The target is the anti-CBASS protein Acb1: MSKFTAALLSEDDCISGHITLCFCDAEKAGKFSTFAGKGVAHIVDVQYWERVDLTVLIVDCKLANERYEYYKSLGYTYDYEFIPHISLGKGDLTKENQHLKGDRIVVGSEYARIY

The starting antibody Fv, numbered sequentially along its heavy (H:) and light (L:) chains, is: VH: QVQLQESGAELVRPGASVKLSCKASGYSFDDFLMNWVKQRPGQGLEWIGNIDPEDLKVNYNQKFKDKATLTVDKSSNTAYIQLSSPTSEDSAVYYCTRDSEVGPYWGQGTTLTVSA VL: DIQLTQSPALMSASPGEKVTMTCSASSSVNHMYWYQQKPRSSPKPWIYLNSTLASGVPARFSGSGSGTSYSLTISSMEAEDAATYYCQQANKDTETFGGGTKLELK

Backbone model:
């Protein structure tokens, strides 16, 4: 089953990754426009999500919220409640990454694709 | 959107094996664990186990290890629970739930009645 | 195996009252999840990740806690809040539900 996704890419030198804006079956892919601008993501927490064995950065990012609402208004879905985040890696990596709390990073280069 | 369509209510005699189904749509079936949960009338929720559709690994609650068999059919995005040698203690609503990092989506439940 | 003990098993509240129910774990868990269930209905996700409200859940609900001690609070009881509430912990290998707290309208 092909999946449609849209995301904002991290432009930070040290923190690679992205903020997922929508994630759904590709059958729902229709018209959309990506936004070429950039925003600031403020890292507000470092969490271990035990249900999926993943460590994430919880971010406060106005651009991510706006772009999420854009895709939602077009009928694109998100598999769970929208909590803007950047995945760091598998396992509980919270202890070694606590220093990232409070940092800000630039995000942008929005992309959307089917894979 | 995520949808879990469970099979209809079943009435079975003790000992007659039964297989309940849960058809999933609106997401990539292989990417999420499927759980089964039992609720007897007027009682709380009991986790039976889960299955990973990608590698077919199953984790069982020890209480249900000899009672339940969890399987999937990837071609139809359908999960199954088979109950061996049902007794009146197996009369319950059976829910499938697709897990996620923030919590599960729930099916509507299938009522199984084992009538002696 | 982690055991979850919900207290009280049964409680009642009048409209406007503050309601607090608890969920205690036999050992530390990463996050607590809460579900609301009304008669003849499937459980509905209510609170994720200790304190994040599920979509459509009224703002009068809140969740808090850490380690082994968690709570669900309704700041001002409304008639529609009468239901059974379940707590849950889970990871990819196992899940555990609490026994439930039945909340009745007084």
């Amino acid at each position: 089953m092909s999946k449609f996704t849209a995301a904002l890419l991290s432009e930070d030198d040290c923190i690679s990754g992205h903020i997922t804006l929508c994630f759904c079956d590709a059958e729902k892919a229709g018209k959309f426009s990506t936004f070429a601008g950039k925003g600031v993501a403020h890292i507000v927490d470092v969490q271990y999500w035990e249900r999926v064995d993943l460590t994430v950065l919880i971010v406060d990012c106005k651009l991510a919220n706006e772009r999420y609402e854009y895709y939602k208004s077009l009928g694109y879905t998100y598999d769970y409640e929208f909590i803007p985040h950047i995945s760091l890696g598998k396992g509980d990596l919270t202890k070694e990454n606590q220093h990232l709390k409070g940092d800000r990073i630039v995000v942008g280069s929005e992309y959307a694709r089917i894979y | 959107q995520v949808q879990l369509q469970e099979s209809g209510a079943e009435l079975v005699r003790p000992g007659a094996s039964v297989k309940l189904s849960c058809k999933a749509s609106g997401y990539s079936f292989d990417d999420f664990l499927m759980n089964w949960v039992k609720q007897r009338p007027g009682q709380g929720l009991e986790w039976i186990g889960n299955i990973d559709p990608e590698d077919l690994k199953v984790n069982y609650n020890q209480k249900f290890k000899d009672k339940a068999t969890l399987t999937v059919d990837k071609s139809s995005n359908t999960a199954y629970i088979q109950l061996s040698s049902p007794t009146s203690e197996d009369s319950a609503v059976y829910y499938c739930t697709r897990d996620s990092e923030v919590g599960p989506y729930w099916g509507q439940g299938t009522t199984l009645t084992v009538s002696a | 195996d982690i055991q979850l003990t919900q207290s009280p098993a049964l409680m009642s509240a009048s409209p406007g009252e503050k309601v607090t129910m608890t969920c205690s774990a036999s050992s530390s868990v990463n996050h607590m999840y809460w579900y609301q269930q009304k008669p003849r209905s499937s459980p509905k996700p209510w609170i994720y990740l200790n304190s994040t409200l599920a979509s459509g859940v009224p703002a009068r609900f809140s969740g808090s806690g850490s380690g082994t001690s968690y709570s669900l609070t309704i700041s001002s009881m409304e008639a529609e809040d009468a239901a059974t509430y379940y707590c849950q912990q889970a990871n990819k290998d196992t899940e555990t539900f609490g026994g439930g707290t039945k909340l009745e309208l007084k």

All structures and binding outcomes here are computational predictions, and none has been measured.

Consider L:N30S, in CDR-L1. Relative to the starting design, our first baseline, predicted affinity is essentially unchanged. The asparagine rests against target Y48 and E50, while the smaller serine keeps only E50. Elsewhere, L:H31 gains a hydrogen bond to the target's Y48 backbone and L:E95 a salt bridge with target R51, which may offset the loss. The baseline stays.

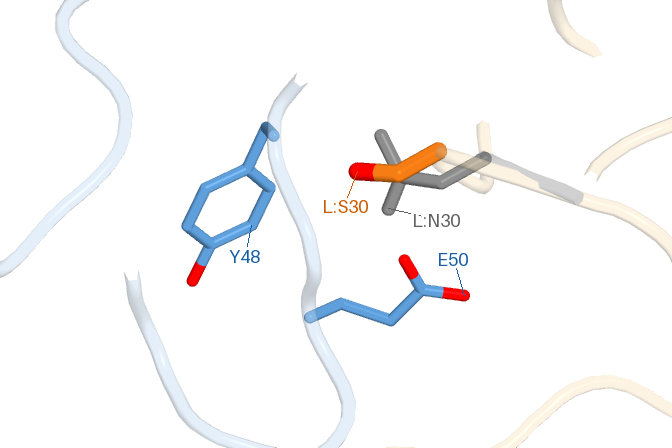
L:N30S beside target Y48 and E50, with the old side chain in gray, the new one in orange and target residues in blue. Only one of the repeated predictions is pictured each time, with dashes for its possible hydrogen bonds; the text counts only contacts that most of the models share.

Against the target, the L:N91I candidate is predicted to perform far worse than the baseline. This CDR-L3 asparagine sits against target E50, and with isoleucine the antibody has no reliable modelled position. A branched, greasy side chain may be a poor neighbour for a carboxylate. The asparagine stays.

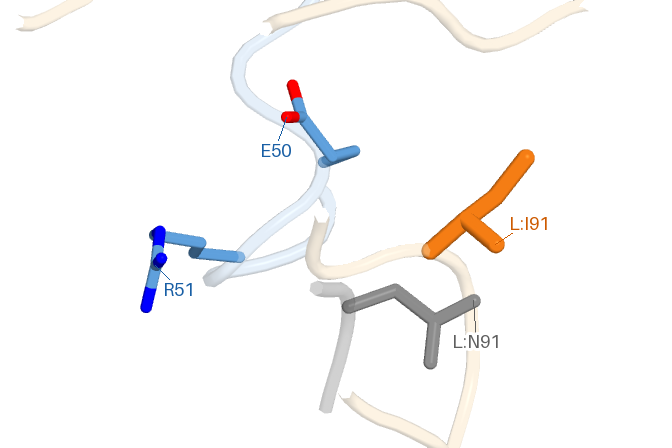
L:N91I laid onto the baseline pose, near target E50 and R51.

Here's what L:Y33K and L:N91D do together: they sharply lower predicted affinity. The CDR-L1 tyrosine hydrogen-bonds to target E50 and lies against R51, and L:N91 also touches E50. The candidate yields no trustworthy complex. Lysine near R51 and aspartate near E50 could each bring like charges together, but their effects can't be separated. Neither is kept.

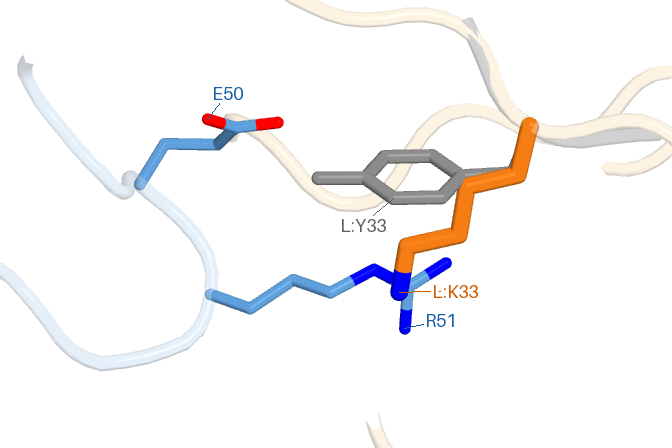
L:Y33K laid onto the baseline pose, near target E50 and R51.

Consider H:S100Q with L:N91E. Predicted affinity falls far below the baseline, and the pair is dropped. H:S100, in CDR-H3, only grazes target R51, V52 and Y80, and the new contacts can't be placed reliably. Glutamine might crowd that spot, or glutamate might repel target E50. Each candidate that removes L:N91 has fared badly, though only isoleucine tests the position alone.

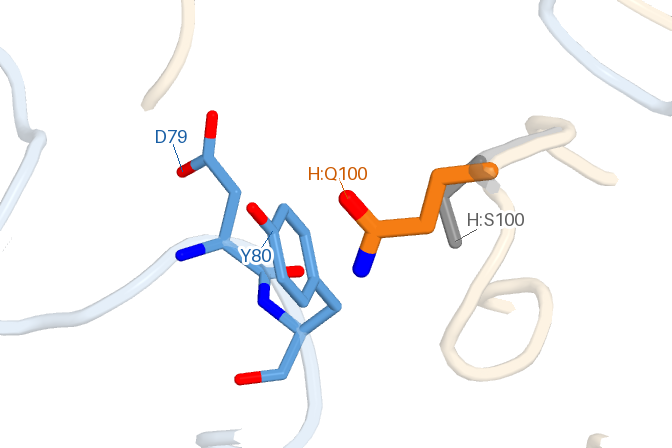
H:S100Q laid onto the baseline pose, near target D79 and Y80.

The L:Y33G candidate is expected to perform much worse against the target than the baseline. Glycine removes both the ring that meets target R51 and the hydroxyl available to E50, and no convincing complex emerges. Since it adds no charge, losing the tyrosine seems damaging in itself. The baseline keeps it.

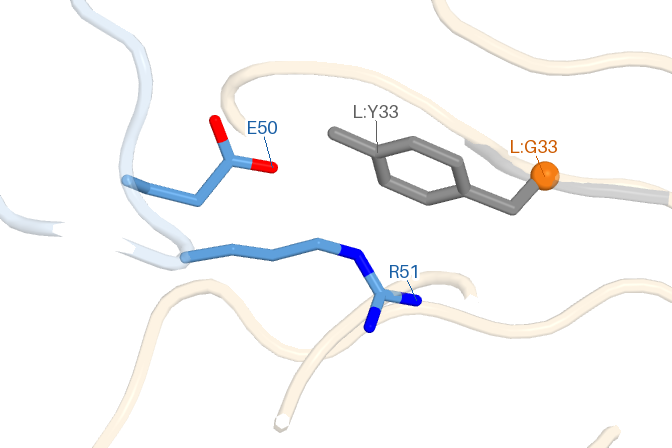
L:Y33G laid onto the baseline pose, beside target E50 and R51.

Here's what H:V102L plus L:H31Y does: it greatly lowers modelled affinity. In the baseline, the CDR-H3 valine touches target Y80, and the CDR-L1 histidine leans on and hydrogen-bonds to target E50. Both replacements add bulk, so crowding is plausible, but the candidate's placement is too uncertain to show it. Both are discarded.

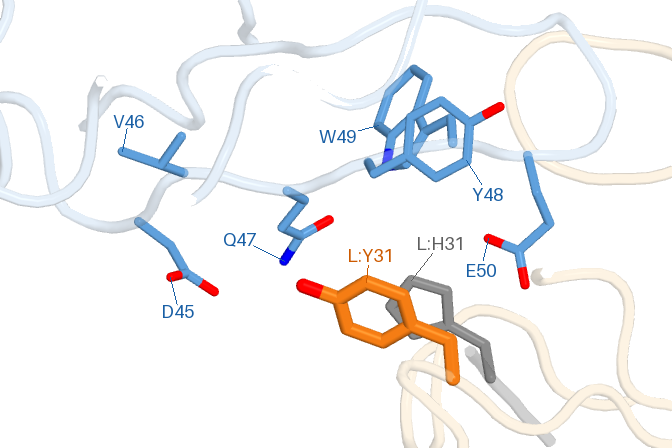
L:H31Y with the target stretch from D45 to E50.

Consider H:E101L, in CDR-H3. Relative to the baseline, computed affinity is much lower. The glutamate lies against target W49, V52 and Y80 and hydrogen-bonds to Y80. Leucine might seem suited to such hydrophobic company, yet it gives no dependable binding arrangement, suggesting that the polar tip matters. The glutamate stays.

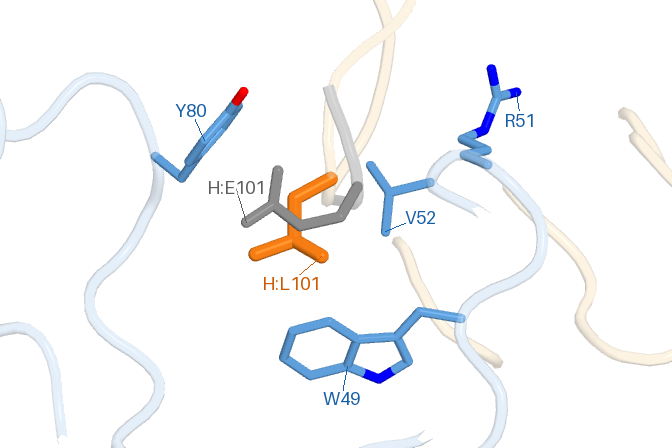
H:E101L among target W49, R51, V52 and Y80.

Against the target, the H:F29E candidate is predicted to perform far better than the baseline. This CDR-H1 phenylalanine has no consistent target contact, and the glutamate merely brushes target T20, so direct contacts don't explain the gain.

The surroundings do shift. H:F32 now meets target V52 and L54, and the H:Q1 backbone hydrogen-bonds to target D79, while H:E101 loses its contact with V52 and L:Y33 its hydrogen bond to E50. Replacing an aromatic ring with a charge may let the loop settle differently. H:F29E joins the baseline.

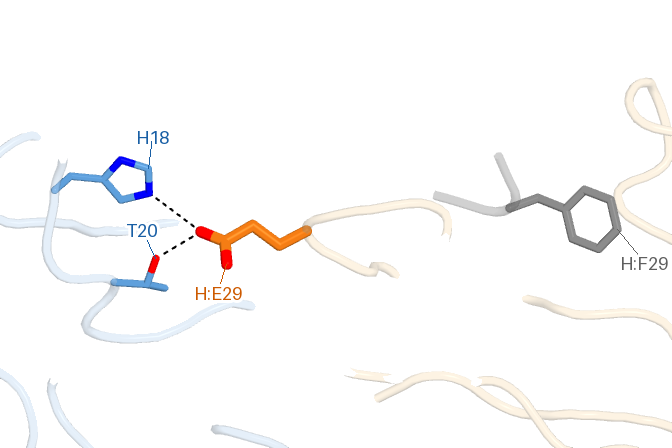
H:F29E near target H18 and T20, with the old binder laid onto the new pose.

Here's what H:F32I does to this new baseline: it lowers predicted affinity. The CDR-H1 phenylalanine spans target V52 and L54, whereas isoleucine reaches only V52, so the patch appears to favor the broad ring. Contacts move elsewhere too: hydrogen bonds form to target Y80 and E81, while those from H:Q1 and H:Y105 to D79 disappear. The phenylalanine is retained.

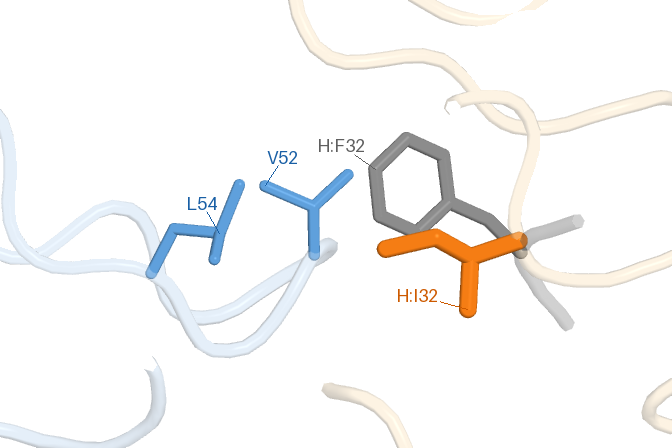
H:F32I beside target V52 and L54.

Consider H:D99Q, in CDR-H3. Modelled affinity drops relative to the baseline. Aspartate forms a salt bridge with target R51, while glutamine still touches the arginine but offers a neutral hydrogen bond. The negative charge is probably what counts, and the aspartate stays.

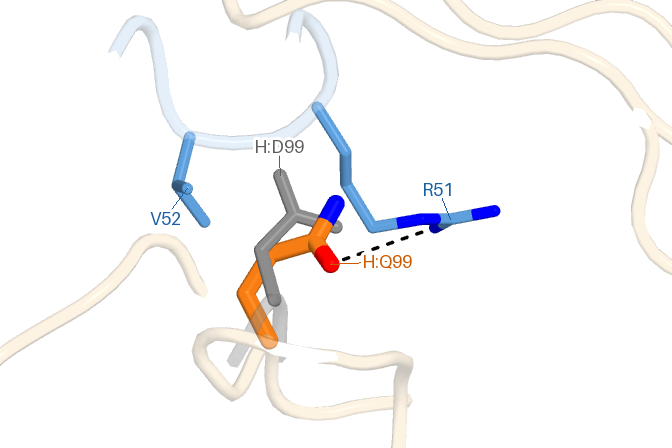
H:D99Q beside target R51 and V52.

The L:Y33R candidate is predicted to perform far worse than the baseline and is set aside. By now the tyrosine simply rests against target R51. Arginine would put one positive charge beside another, and it produces no credible complex. With glycine and the lysine-containing pair also faring badly, the simplest inference is that R51 favors an aromatic neighbour here.

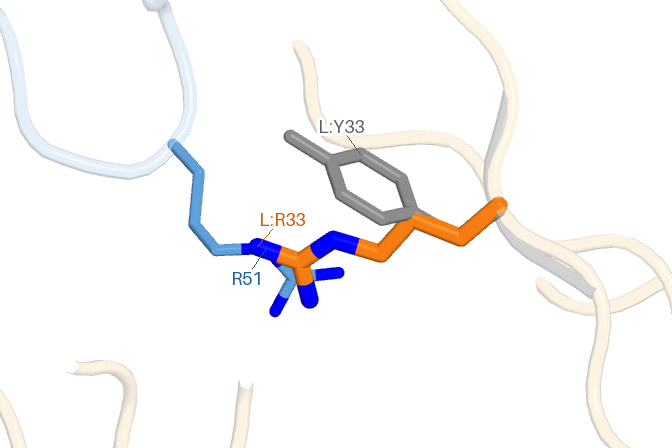
L:Y33R laid onto the baseline pose, next to target R51.

Here's what H:E29Q with L:L49Y does: it steeply lowers expected affinity. In the baseline, H:E29 skims target T20, and L:L49, in CDR-L2, sits against target W49. The candidate can't be positioned with confidence. The lost charge, a ring too large for the space beside W49, or both could be responsible. Neither replacement is carried forward.

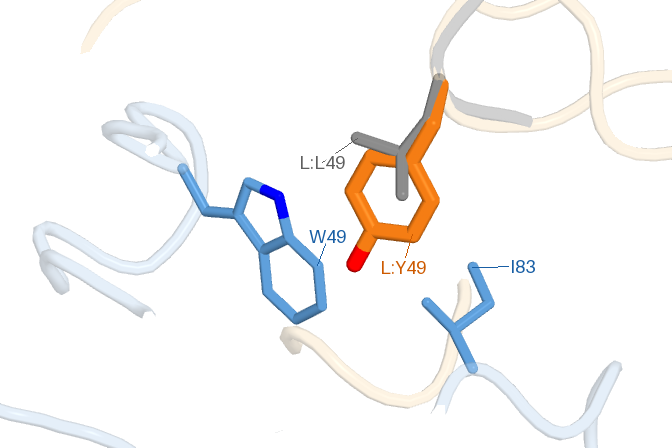
L:L49Y laid onto the baseline pose, near target W49 and I83.

Consider H:G26Y with L:L53F. Predicted affinity rises above the baseline. In CDR-H1, a glycine that hardly reaches target D25 becomes a tyrosine lying against M1 and K3, with its backbone hydrogen-bonded to D25. In CDR-L2, a leucine that grazes target E81 becomes a phenylalanine that presses against it, and their backbones share a hydrogen bond.

The H:E29 backbone also bonds to target K3, and L:S55 to the target backbone at Y78 and D79, while H:Q1 and H:Y105 lose their bonds to D79. The rings plausibly fill out loose parts of the interface, though neither can be credited alone. Both enter the baseline.

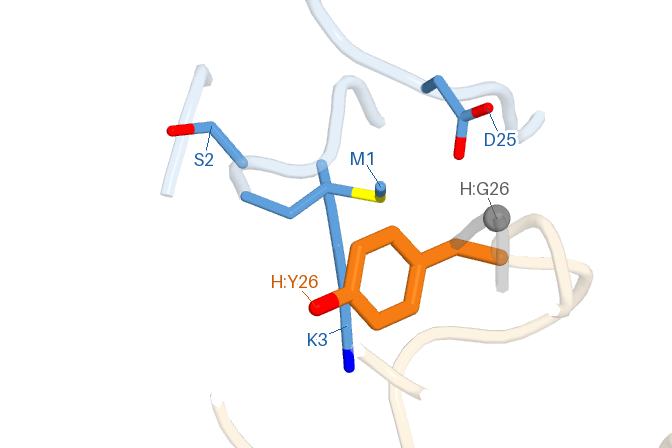
H:G26Y beside target M1, S2, K3 and D25.

Against the target, the L:T52N candidate is computed to perform better than the baseline. The CDR-L2 threonine touches target E81 and I83, while asparagine keeps only I83, and L:S55 loses a hydrogen bond to the target's D79 backbone. These losses don't account for the improvement. L:T52N is carried forward.

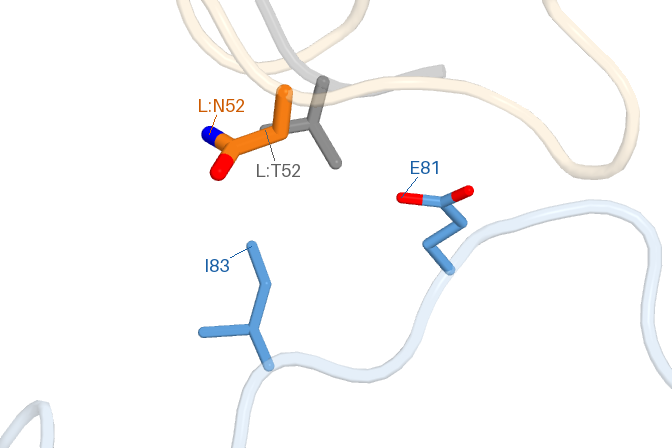
L:T52N beside target E81 and I83.

Here's what L:N30Y does to this binder: it lowers predicted affinity. The asparagine now makes only glancing contact with target E50. Tyrosine settles against Y48 and E50, and L:S55 regains its bond to the target's D79 backbone, so the contacts leave the decline unexplained. Serine was tolerated in the starting design, hinting that small polar residues suit this spot. The asparagine stays.

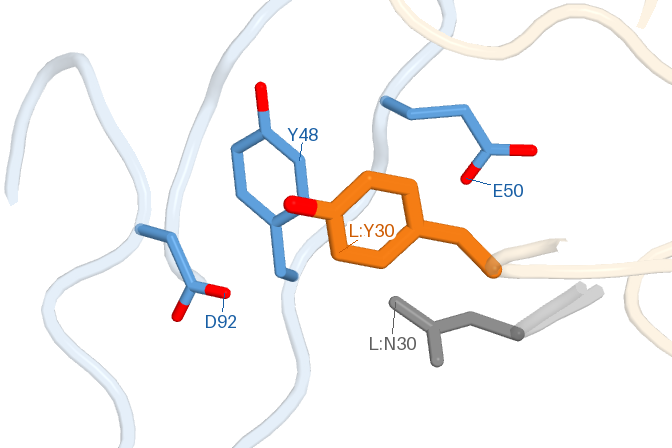
L:N30Y near target Y48, E50 and D92.

Consider H:G103Q, in CDR-H3. Relative to the baseline, modelled affinity is greatly lowered. Glycine lightly touches target R51 and Y80. Glutamine lies against Y80, and L:F53 gains a backbone hydrogen bond to target E81. However, Y80 loses its backbone hydrogen bond from H:P104 and its contact with L:P45, and L:S55 lets go of the target's Y78 backbone. A side chain here seems to displace its neighbours, and the glycine is kept.

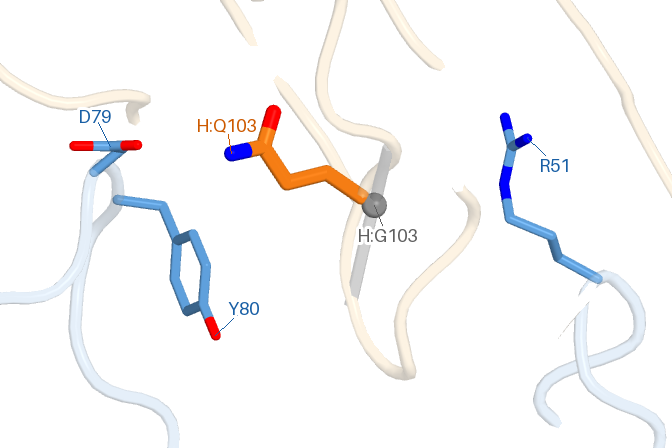
H:G103Q among target R51, D79 and Y80.

The best design overall carries H:G26Y, H:F29E, L:T52N and L:L53F, and is predicted to bind far better than the start, with a confidently modelled interface: VH: QVQLQESGAELVRPGASVKLSCKASYYSEDDFLMNWVKQRPGQGLEWIGNIDPEDLKVNYNQKFKDKATLTVDKSSNTAYIQLSSPTSEDSAVYYCTRDSEVGPYWGQGTTLTVSA VL: DIQLTQSPALMSASPGEKVTMTCSASSSVNHMYWYQQKPRSSPKPWIYLNSNFASGVPARFSGSGSGTSYSLTISSMEAEDAATYYCQQANKDTETFGGGTKLELK

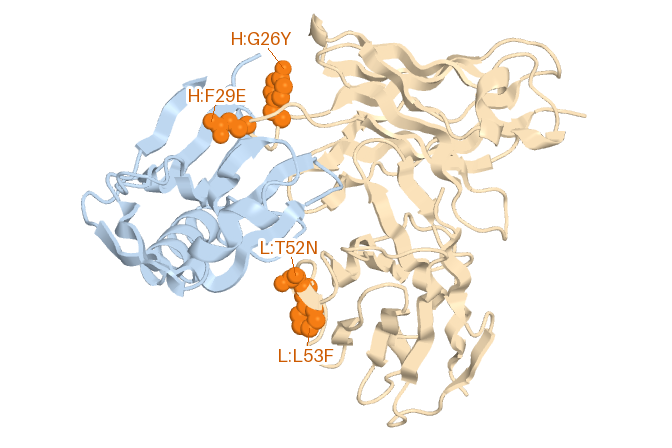
The whole final complex, with the target in pale blue, the binder in pale orange and side chains that differ from the start as orange spheres.

So what does Acb1 want from a binder? Around target E50 and R51, the predictions favor a negative charge at H:99, tyrosine at L:33 and asparagine at L:91. The hydrophobic patch at target V52 and L54 suits a broad ring at H:32. Near target W49 and Y80, they favor glutamate at H:101 and glycine at H:103, which appears to leave room for its neighbours.

The largest predicted gain comes from glutamate at H:29, which in the final model hydrogen-bonds to target H18 and forms a salt bridge with R113. Aromatic residues at H:26 and L:53, tested only together, are favored by the target's N-terminus and E81, as is asparagine at L:52 beside target I83.

The predictions argue against removing the ring at L:33, neutralizing H:D99, putting greasy side chains at H:101 or L:91, and adding bulk at H:103 or L:30, even when that bulk makes new contacts.